A tryptophan near the end of the target chain offers a binder a broad, oily ring to lean on, with leucines, isoleucines and phenylalanines continuing the surface beyond it. The target is a contact-dependent growth inhibition system immunity protein from Bacteroidota, or possibly one domain of it.

Target sequence: MRLEPNWKFKNLDNLEKTNWAEPPFGSKLVQTIHKLRKVPLNEFEVEDMRIMIGQNISLKFLIPLAIEQLQIDLFVDGDLFEGDLLQAVLEVDDSFWMD

Starting binder, a two-helix miniprotein of 67 residues: SKKEKRRKIRRELIKAIKKARKQYKEIIKMIRKGDKSERKKYSEIVKQFKEDLKELLKLLEELLESR

Here is the predicted structure of the unmutated complex.
Amino acid sequence: MRLEPNWKFKNLDNLEKTNWAEPPFGSKLVQTIHKLRKVPLNEFEVEDMRIMIGQNISLKFLIPLAIEQLQIDLFVDGDLFEGDLLQAVLEVDDSFWMD
Amino acid sequence: SKKEKRRKIRRELIKAIKKARKQYKEIIKMIRKGDKSERKKYSEIVKQFKEDLKELLKLLEELLESR
Repeated sequence: MRLEPNWKFKNLDNLEKTNWAEPPFGSKLVQTIHKLRKVPLNEFEVEDMRIMIGQNISLKFLIPLAIEQLQIDLFVDGDLFEGDLLQAVLEVDDSFWMD
Repeated sequence: SKKEKRRKIRRELIKAIKKARKQYKEIIKMIRKGDKSERKKYSEIVKQFKEDLKELLKLLEELLESR
């Protein structure tokens, strides 16, 4: 799938043509993931990217987005530690890189 | 063919990610050290890793376009 023009102004549900319903029950993590589906990508914070990539969600969009951030600041940190975004990107399952 | 091109890009991407994982270990050691006296050496390793990430992004974009 090509990255469309202005893709960073769109949210993941728009980009993937989905509508993730609010879960009736769920952990804080599940609630965060569903909330982030509606956030435009240019409004993603580093922690948002780290969380979603860690759950293997929307890697086609979030890996390019994260790599751009890492090119600016390789050691950028979300909420865990210096370099935690870098770690998340590099630990993505090999199946994504093989696809 | 288109299939052969995707296979080649895929192989290069896997090679790049394996290299990046190796470099990651050295970068984590540098973060934990925090030694400013090695700033020039540190700067060159980070610069090289950023160039490798740029290649990763290029390969990923080529793979996405070849679908």

Every structure and every effect on binding described here comes from computation, not experiment. Each round mutates the parent, the best binder so far, and compares the variant with it. Mutated residues always belong to the binder.

Problem. Lysine 41, in the second helix, makes no steady contact with the target. Does lysine 41 to alanine give better affinity than the parent has?

Solution. No, predicted affinity is poorer. The variant has no reliable docked arrangement, and contacts do not explain the loss.

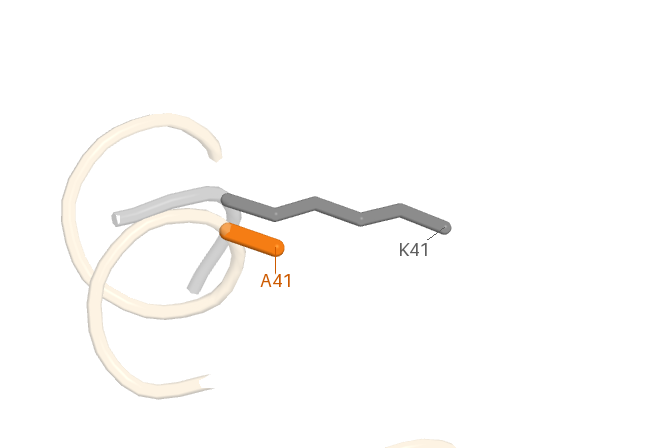
Lysine 41 to alanine, laid onto the parent's pose, with the old side chain gray, the new one orange and no target residue (blue in later views) near enough to draw. Each close-up shows one of several predicted models, with close polar atoms joined by dashes; the text counts only contacts that most of the models share.

Problem. Arg21, in the first helix, forms a salt bridge with the target's Asp94 and hydrogen bonds to its backbone at Leu90 and Val92. Lys50, in the second, rests on the target's Leu74. How would arginine 21 to isoleucine with lysine 50 to tyrosine change the interaction?

Solution. It is predicted to weaken, and the binder cannot be placed with confidence. Isoleucine can make none of arginine's polar links, a plausible cause, though the tyrosine may contribute.

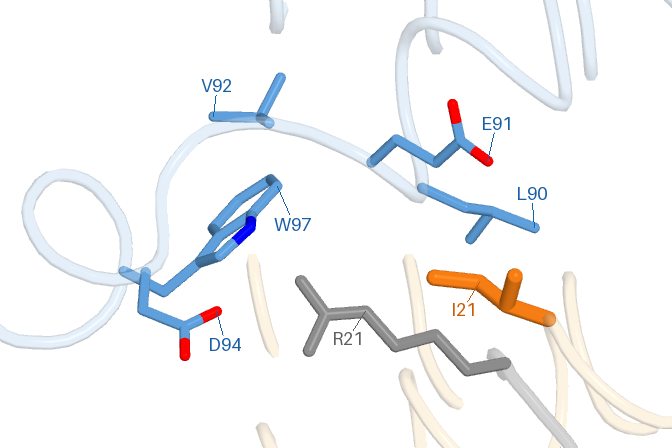
Arginine 21 to isoleucine, with the target's Leu90, Glu91, Val92, Asp94 and Trp97.

Problem. Arg10, in the first helix, lies against the target's Met98 and hydrogen bonds to its backbone. Is the arginine 10 to glutamine variant a weaker or stronger partner?

Solution. Apparently neither, by prediction, so the parent stays. The docking is uncertain, but glutamine can also donate hydrogen bonds, which may make the charge dispensable.

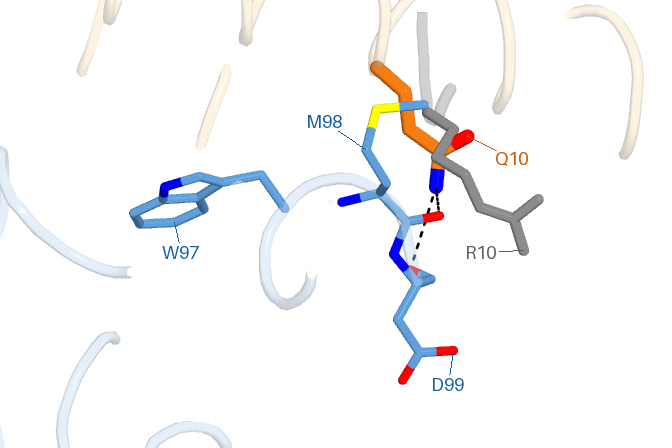
Arginine 10 to glutamine, with the target's Trp97, Met98 and Asp99.

Problem. In the first helix, Leu13 touches the target's Trp97, while Tyr24 covers its Leu86, Gln87 and Leu90 and hydrogen bonds to that glutamine. Is the binder improved by leucine 13 to phenylalanine with tyrosine 24 to phenylalanine?

Solution. It appears not; predicted binding worsens, and no dependable pose emerges. Crowding at position 13 or the missing hydroxyl at 24 could be responsible.

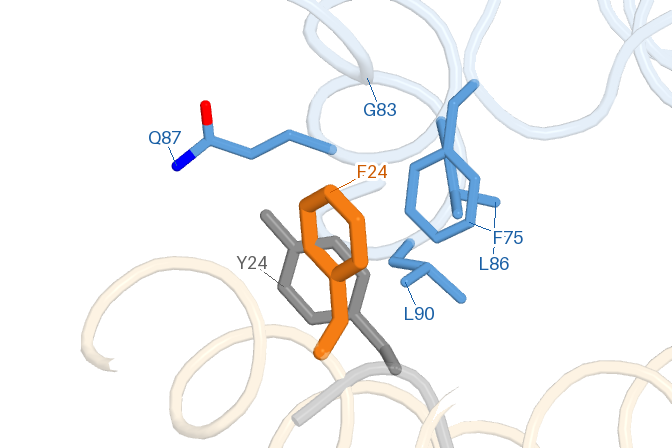
Tyrosine 24 to phenylalanine, with the target's Phe75, Gly83, Leu86, Gln87 and Leu90.

Problem. Arg10 still meets the target's Met98. In the second helix, Val46 touches the target's Leu74 and Phe75, and Ser66 has no steady partner. Do arginine 10 to glutamine, valine 46 to asparagine and serine 66 to methionine together give better affinity?

Solution. Yes, predicted affinity is better, and this becomes the parent. Gln10 keeps arginine's contacts, Asn46 grazes the target's Phe75, and Met66 brushes its Met1. The binder's Arg6 gains a hydrogen bond to the target's Asp99 backbone. Glutamine alone made little difference, so the gain probably needs one or both of the other mutations.

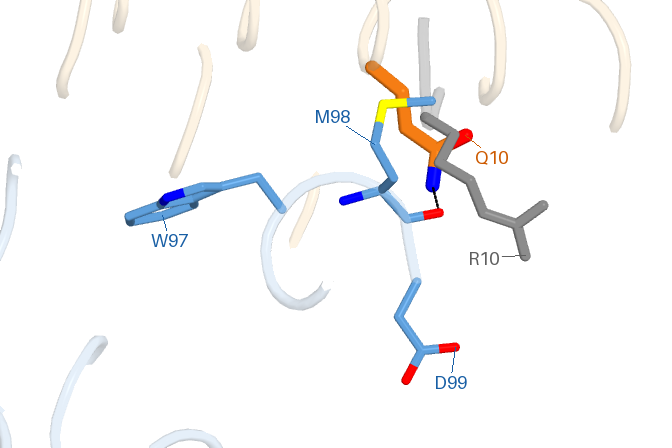
Arginine 10 to glutamine in the triple variant, with the target's Trp97, Met98 and Asp99.

Problem. In the first helix, Ile14 sits against the target's Asp94, Trp97 and Met98, while Ile28 has no steady target contact. How would isoleucine 14 to leucine with isoleucine 28 to alanine change the interaction?

Solution. It is predicted to strengthen, and both are carried forward. Leu14 keeps only the target's Met98 and Ala28 stays out of contact, while the binder's Ile31 picks up the target's Phe75. Both new residues favor helices more than isoleucine does, which may help.

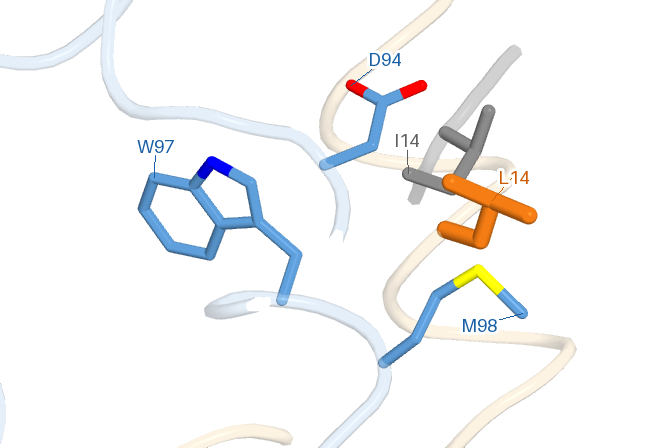
Isoleucine 14 to leucine, with the target's Asp94, Trp97 and Met98.

Problem. Glu61, in the second helix, lies near a like charge, the target's Glu68. Arg67, at the binder's tail, just reaches the target's Arg2. Is the variant with glutamate 61 to lysine and arginine 67 to methionine a weaker or stronger partner?

Solution. Weaker, the model suggests. Lys61 finds no steady partner, Met67 makes a backbone hydrogen bond with the target's Met1, and the binder's Leu57 leaves the target's Pro64. Any relief of repulsion seems outweighed, though either mutation could be at fault.

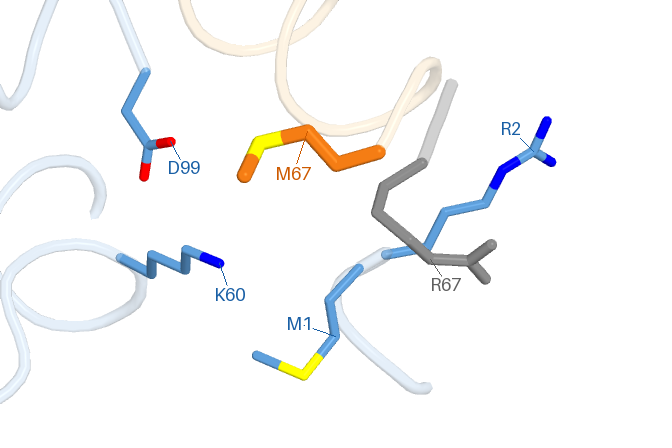
Arginine 67 to methionine, with the target's Met1, Arg2, Lys60 and Asp99.

Problem. Lys54, in the second helix, leans on the target's Gln71. Is the binder improved by lysine 54 to asparagine?

Solution. It appears not; predicted binding is about the same, and the parent stays. Asn54 hydrogen bonds to that glutamine, while the binder's Leu56 loses the target's Trp97, perhaps an even trade.

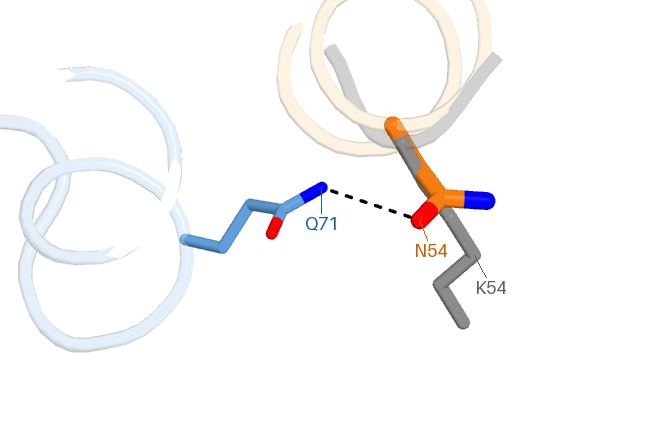
Lysine 54 to asparagine, with the target's Gln71.

Problem. Leu13 rests on the target's Trp97. Does leucine 13 to tryptophan give better affinity?

Solution. No, predicted affinity is far poorer, with no trustworthy pose. Taken with the earlier phenylalanine variant, this suggests too little room for an aromatic ring beside the target's tryptophan.

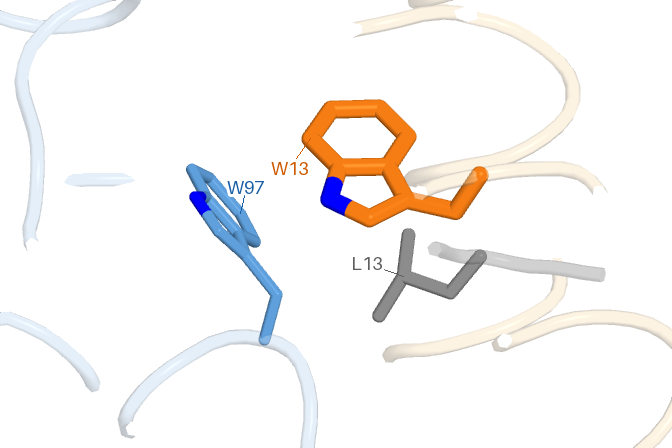
Leucine 13 to tryptophan, with the target's Trp97.

Problem. Glu61 remains near the target's Glu68. How would glutamate 61 to leucine change the interaction?

Solution. It is predicted to strengthen, giving a new parent. Leu61 settles on the target's Pro64 and Ile67. The binder shifts, its Lys18 gaining a salt bridge with the target's Asp94 as its Ile27 and Ile31 leave the target's Phe75. Leucine probably helps by covering a nonpolar patch as well as removing repulsion; lysine made no such contact.

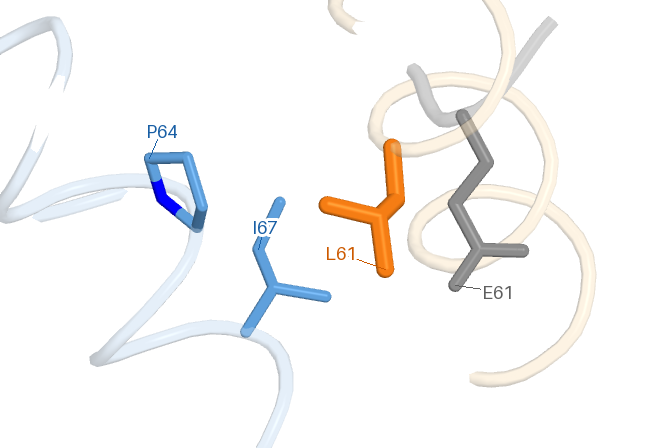
Glutamate 61 to leucine, the old binder laid onto the new pose, with the target's Pro64 and Ile67.

Problem. Ile31, late in the first helix, touches the target's Glu82. Is the isoleucine 31 to valine variant a weaker or stronger partner?

Solution. Weaker, by prediction. The pose shifts, Val31 meets the target's Phe81 instead, and the binder's Lys18 loses its salt bridge. The shorter side chain may seat the helix differently, at a cost to distant contacts.

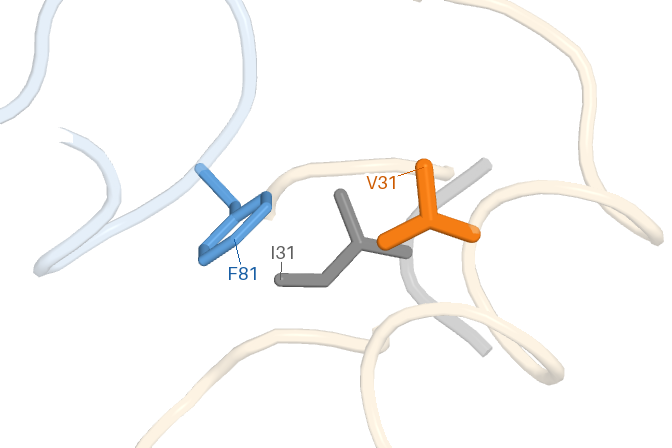
Isoleucine 31 to valine, the old binder laid onto the new pose, with the target's Phe81.

Problem. Tyr24 now spans the target's Phe75, Gly83, Leu86, Gln87 and Leu90, hydrogen bonding to its backbone at Glu82 and Gly83. Lys58, in the second helix, grazes the target's Gln71. Is the binder improved by tyrosine 24 to glutamate with lysine 58 to glutamine?

Solution. It appears not; predicted binding worsens greatly. Glu24 keeps only the target's Gln87 and sits near its negative Glu91, while Gln58 has no steady contact. Replacing a well-packed ring with a repelled charge is the likelier cause, though it is not tested alone.

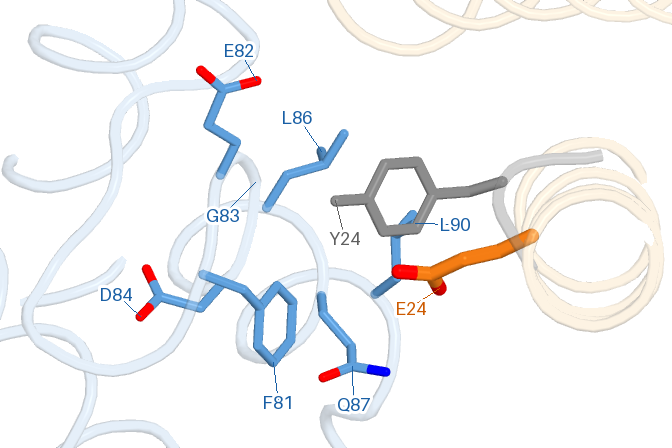
Tyrosine 24 to glutamate, with the target's Phe81, Glu82, Gly83, Asp84, Leu86, Gln87 and Leu90.

Problem. In the first helix, Ile17 touches the target's Trp97 and Arg32 its Phe81. Lys54 has a backbone hydrogen bond with the target's Gln71. Do isoleucine 17 to methionine, arginine 32 to lysine and lysine 54 to glycine give better affinity?

Solution. No, predicted affinity is poorer. Met17 adds the target's Leu90, but Lys32 and Gly54 lose their partners, and the Lys18 salt bridge disappears. Glycine may also loosen the helix; the three effects cannot be separated.

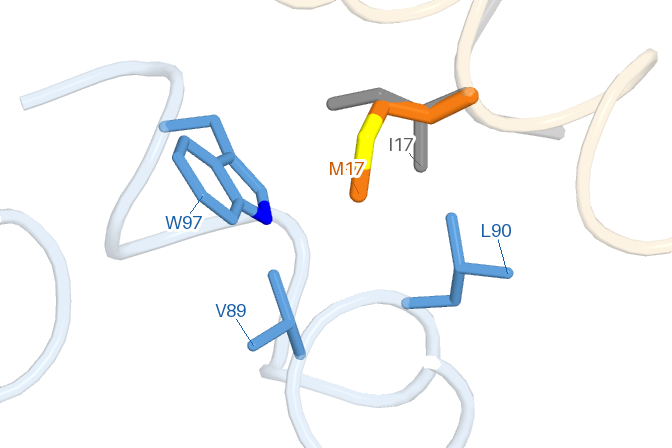
Isoleucine 17 to methionine, with the target's Val89, Leu90 and Trp97.

Problem. Leu60, in the second helix, contacts the target's Trp97. How would leucine 60 to isoleucine change the interaction?

Solution. It is predicted to strengthen, and the mutation is kept. Ile60 reaches both Ile67 and Trp97 of the target, and the binder's Leu13 regains that tryptophan. With size unchanged, a better-fitting shape is the likely reason.

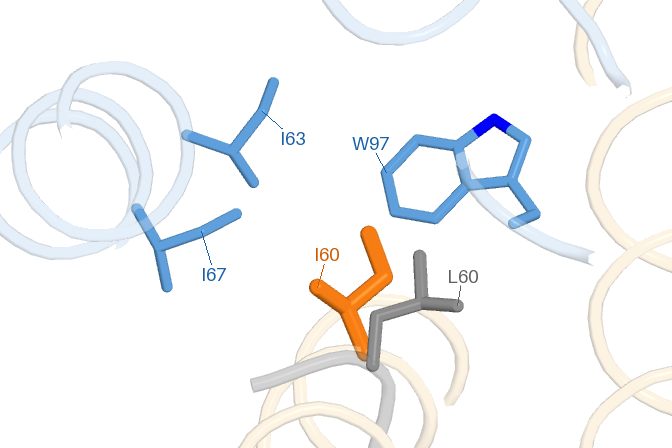
Leucine 60 to isoleucine, with the target's Ile63, Ile67 and Trp97.

Problem. Ile60 now bridges the target's Ile67 and Trp97. Is the isoleucine 60 to valine variant a weaker or stronger partner?

Solution. Weaker, it appears from the model. Val60 touches the same residues but is one carbon smaller and probably fills the space less well. The position seems to want both isoleucine's branching and its bulk.

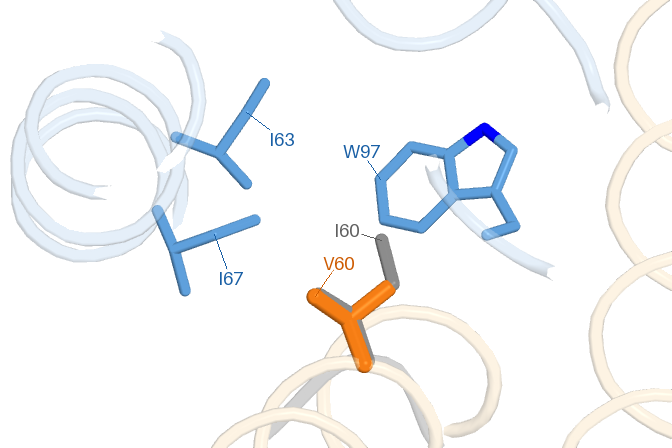
Isoleucine 60 to valine, with the target's Ile63, Ile67 and Trp97.

Problem. Ile17 and, from the second helix, Leu63 both touch the target's Trp97; Lys25, in the first, has no steady partner. Is the binder improved by isoleucine 17 to valine, lysine 25 to glutamine and leucine 63 to isoleucine?

Solution. It appears not; predicted binding is far worse. Val17 touches the target's Leu90 and Trp97, Gln25 skims its Glu91, and the binder's Ile63 loses contact. Gln10 also loses its hydrogen bond to the tryptophan's backbone. A looser grip around that residue is plausible, but no single mutation can be blamed.

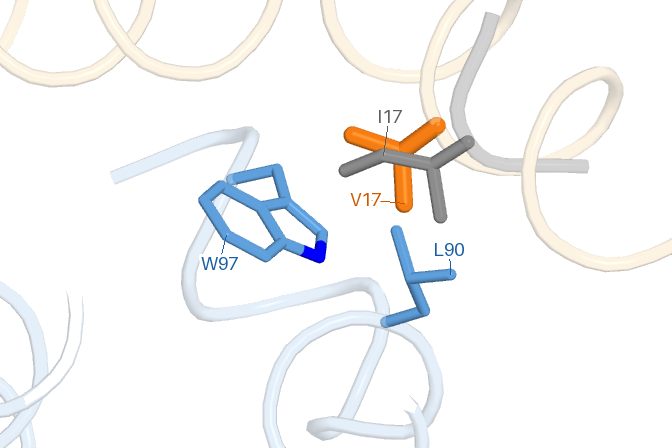
Isoleucine 17 to valine, with the target's Leu90 and Trp97.

Problem. Leu57, in the second helix, rests on the target's Leu70. Does leucine 57 to phenylalanine give better affinity?

Solution. Yes, predicted affinity is better, and the mutation is kept. Phe57 spreads over the target's Ile67, Leu70 and Leu74, and the binder's Tyr24 and Ile27 regain the target's Phe75. This nonpolar stretch seems wide enough to reward a ring.

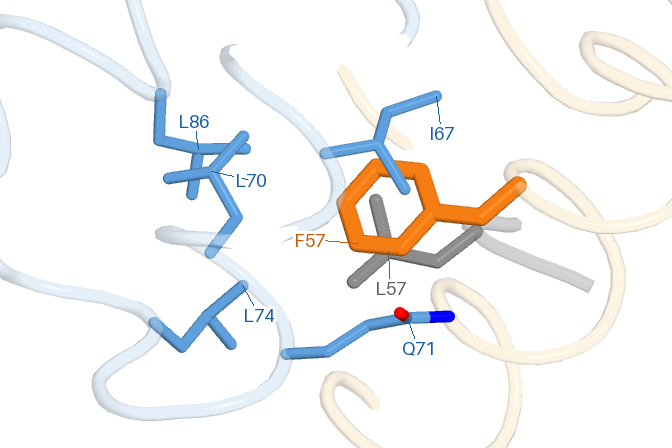
Leucine 57 to phenylalanine, with the target's Ile67, Leu70, Gln71, Leu74 and Leu86.

This last variant is the best overall, with a confidently modelled interface and far better predicted binding than the start. It carries Gln10, Leu14, Ala28, Asn46, Phe57, Ile60, Leu61 and Met66.

Final binder: SKKEKRRKIQRELLKAIKKARKQYKEIAKMIRKGDKSERKKYSEINKQFKEDLKELFKLILELLEMR

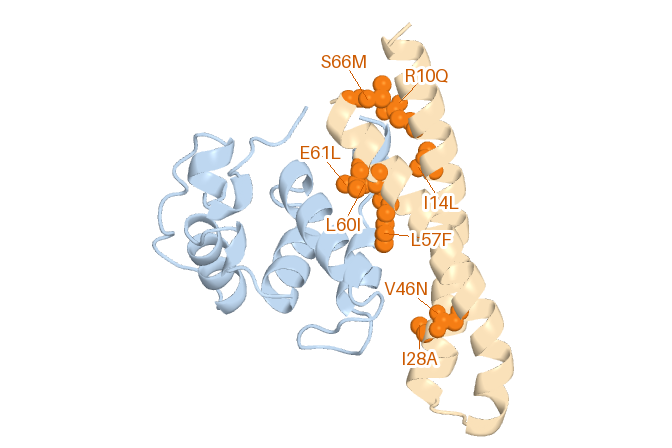
The whole final complex, target pale blue and binder pale orange, with side chains that differ from the start as orange spheres.

The predictions favor a binder that surrounds the target's Trp97 with medium-sized aliphatic side chains: Leu13, Leu14, Ile17, Ile60 and Leu63. Along the second helix, they favor phenylalanine at 57 for the target's Ile67, Leu70 and Leu74, and leucine at 61 for its Pro64 and Ile67. The binder's Tyr24, Ile31 and Phe49 cover the patch around the target's Phe75 and Leu86.

Polar anchors complete the modelled interface. The binder's Arg21 pairs with the target's Asp94 and nearby backbone, while its Gln10 hydrogen bonds to the backbone at the target's end. The predictions disfavor aromatic rings at binder position 13, shortening 31 or 60 to valine, and acidic side chains facing the target's Glu68 or Glu91. They also argue for keeping Arg21 and Tyr24, although those are only ever changed alongside other residues.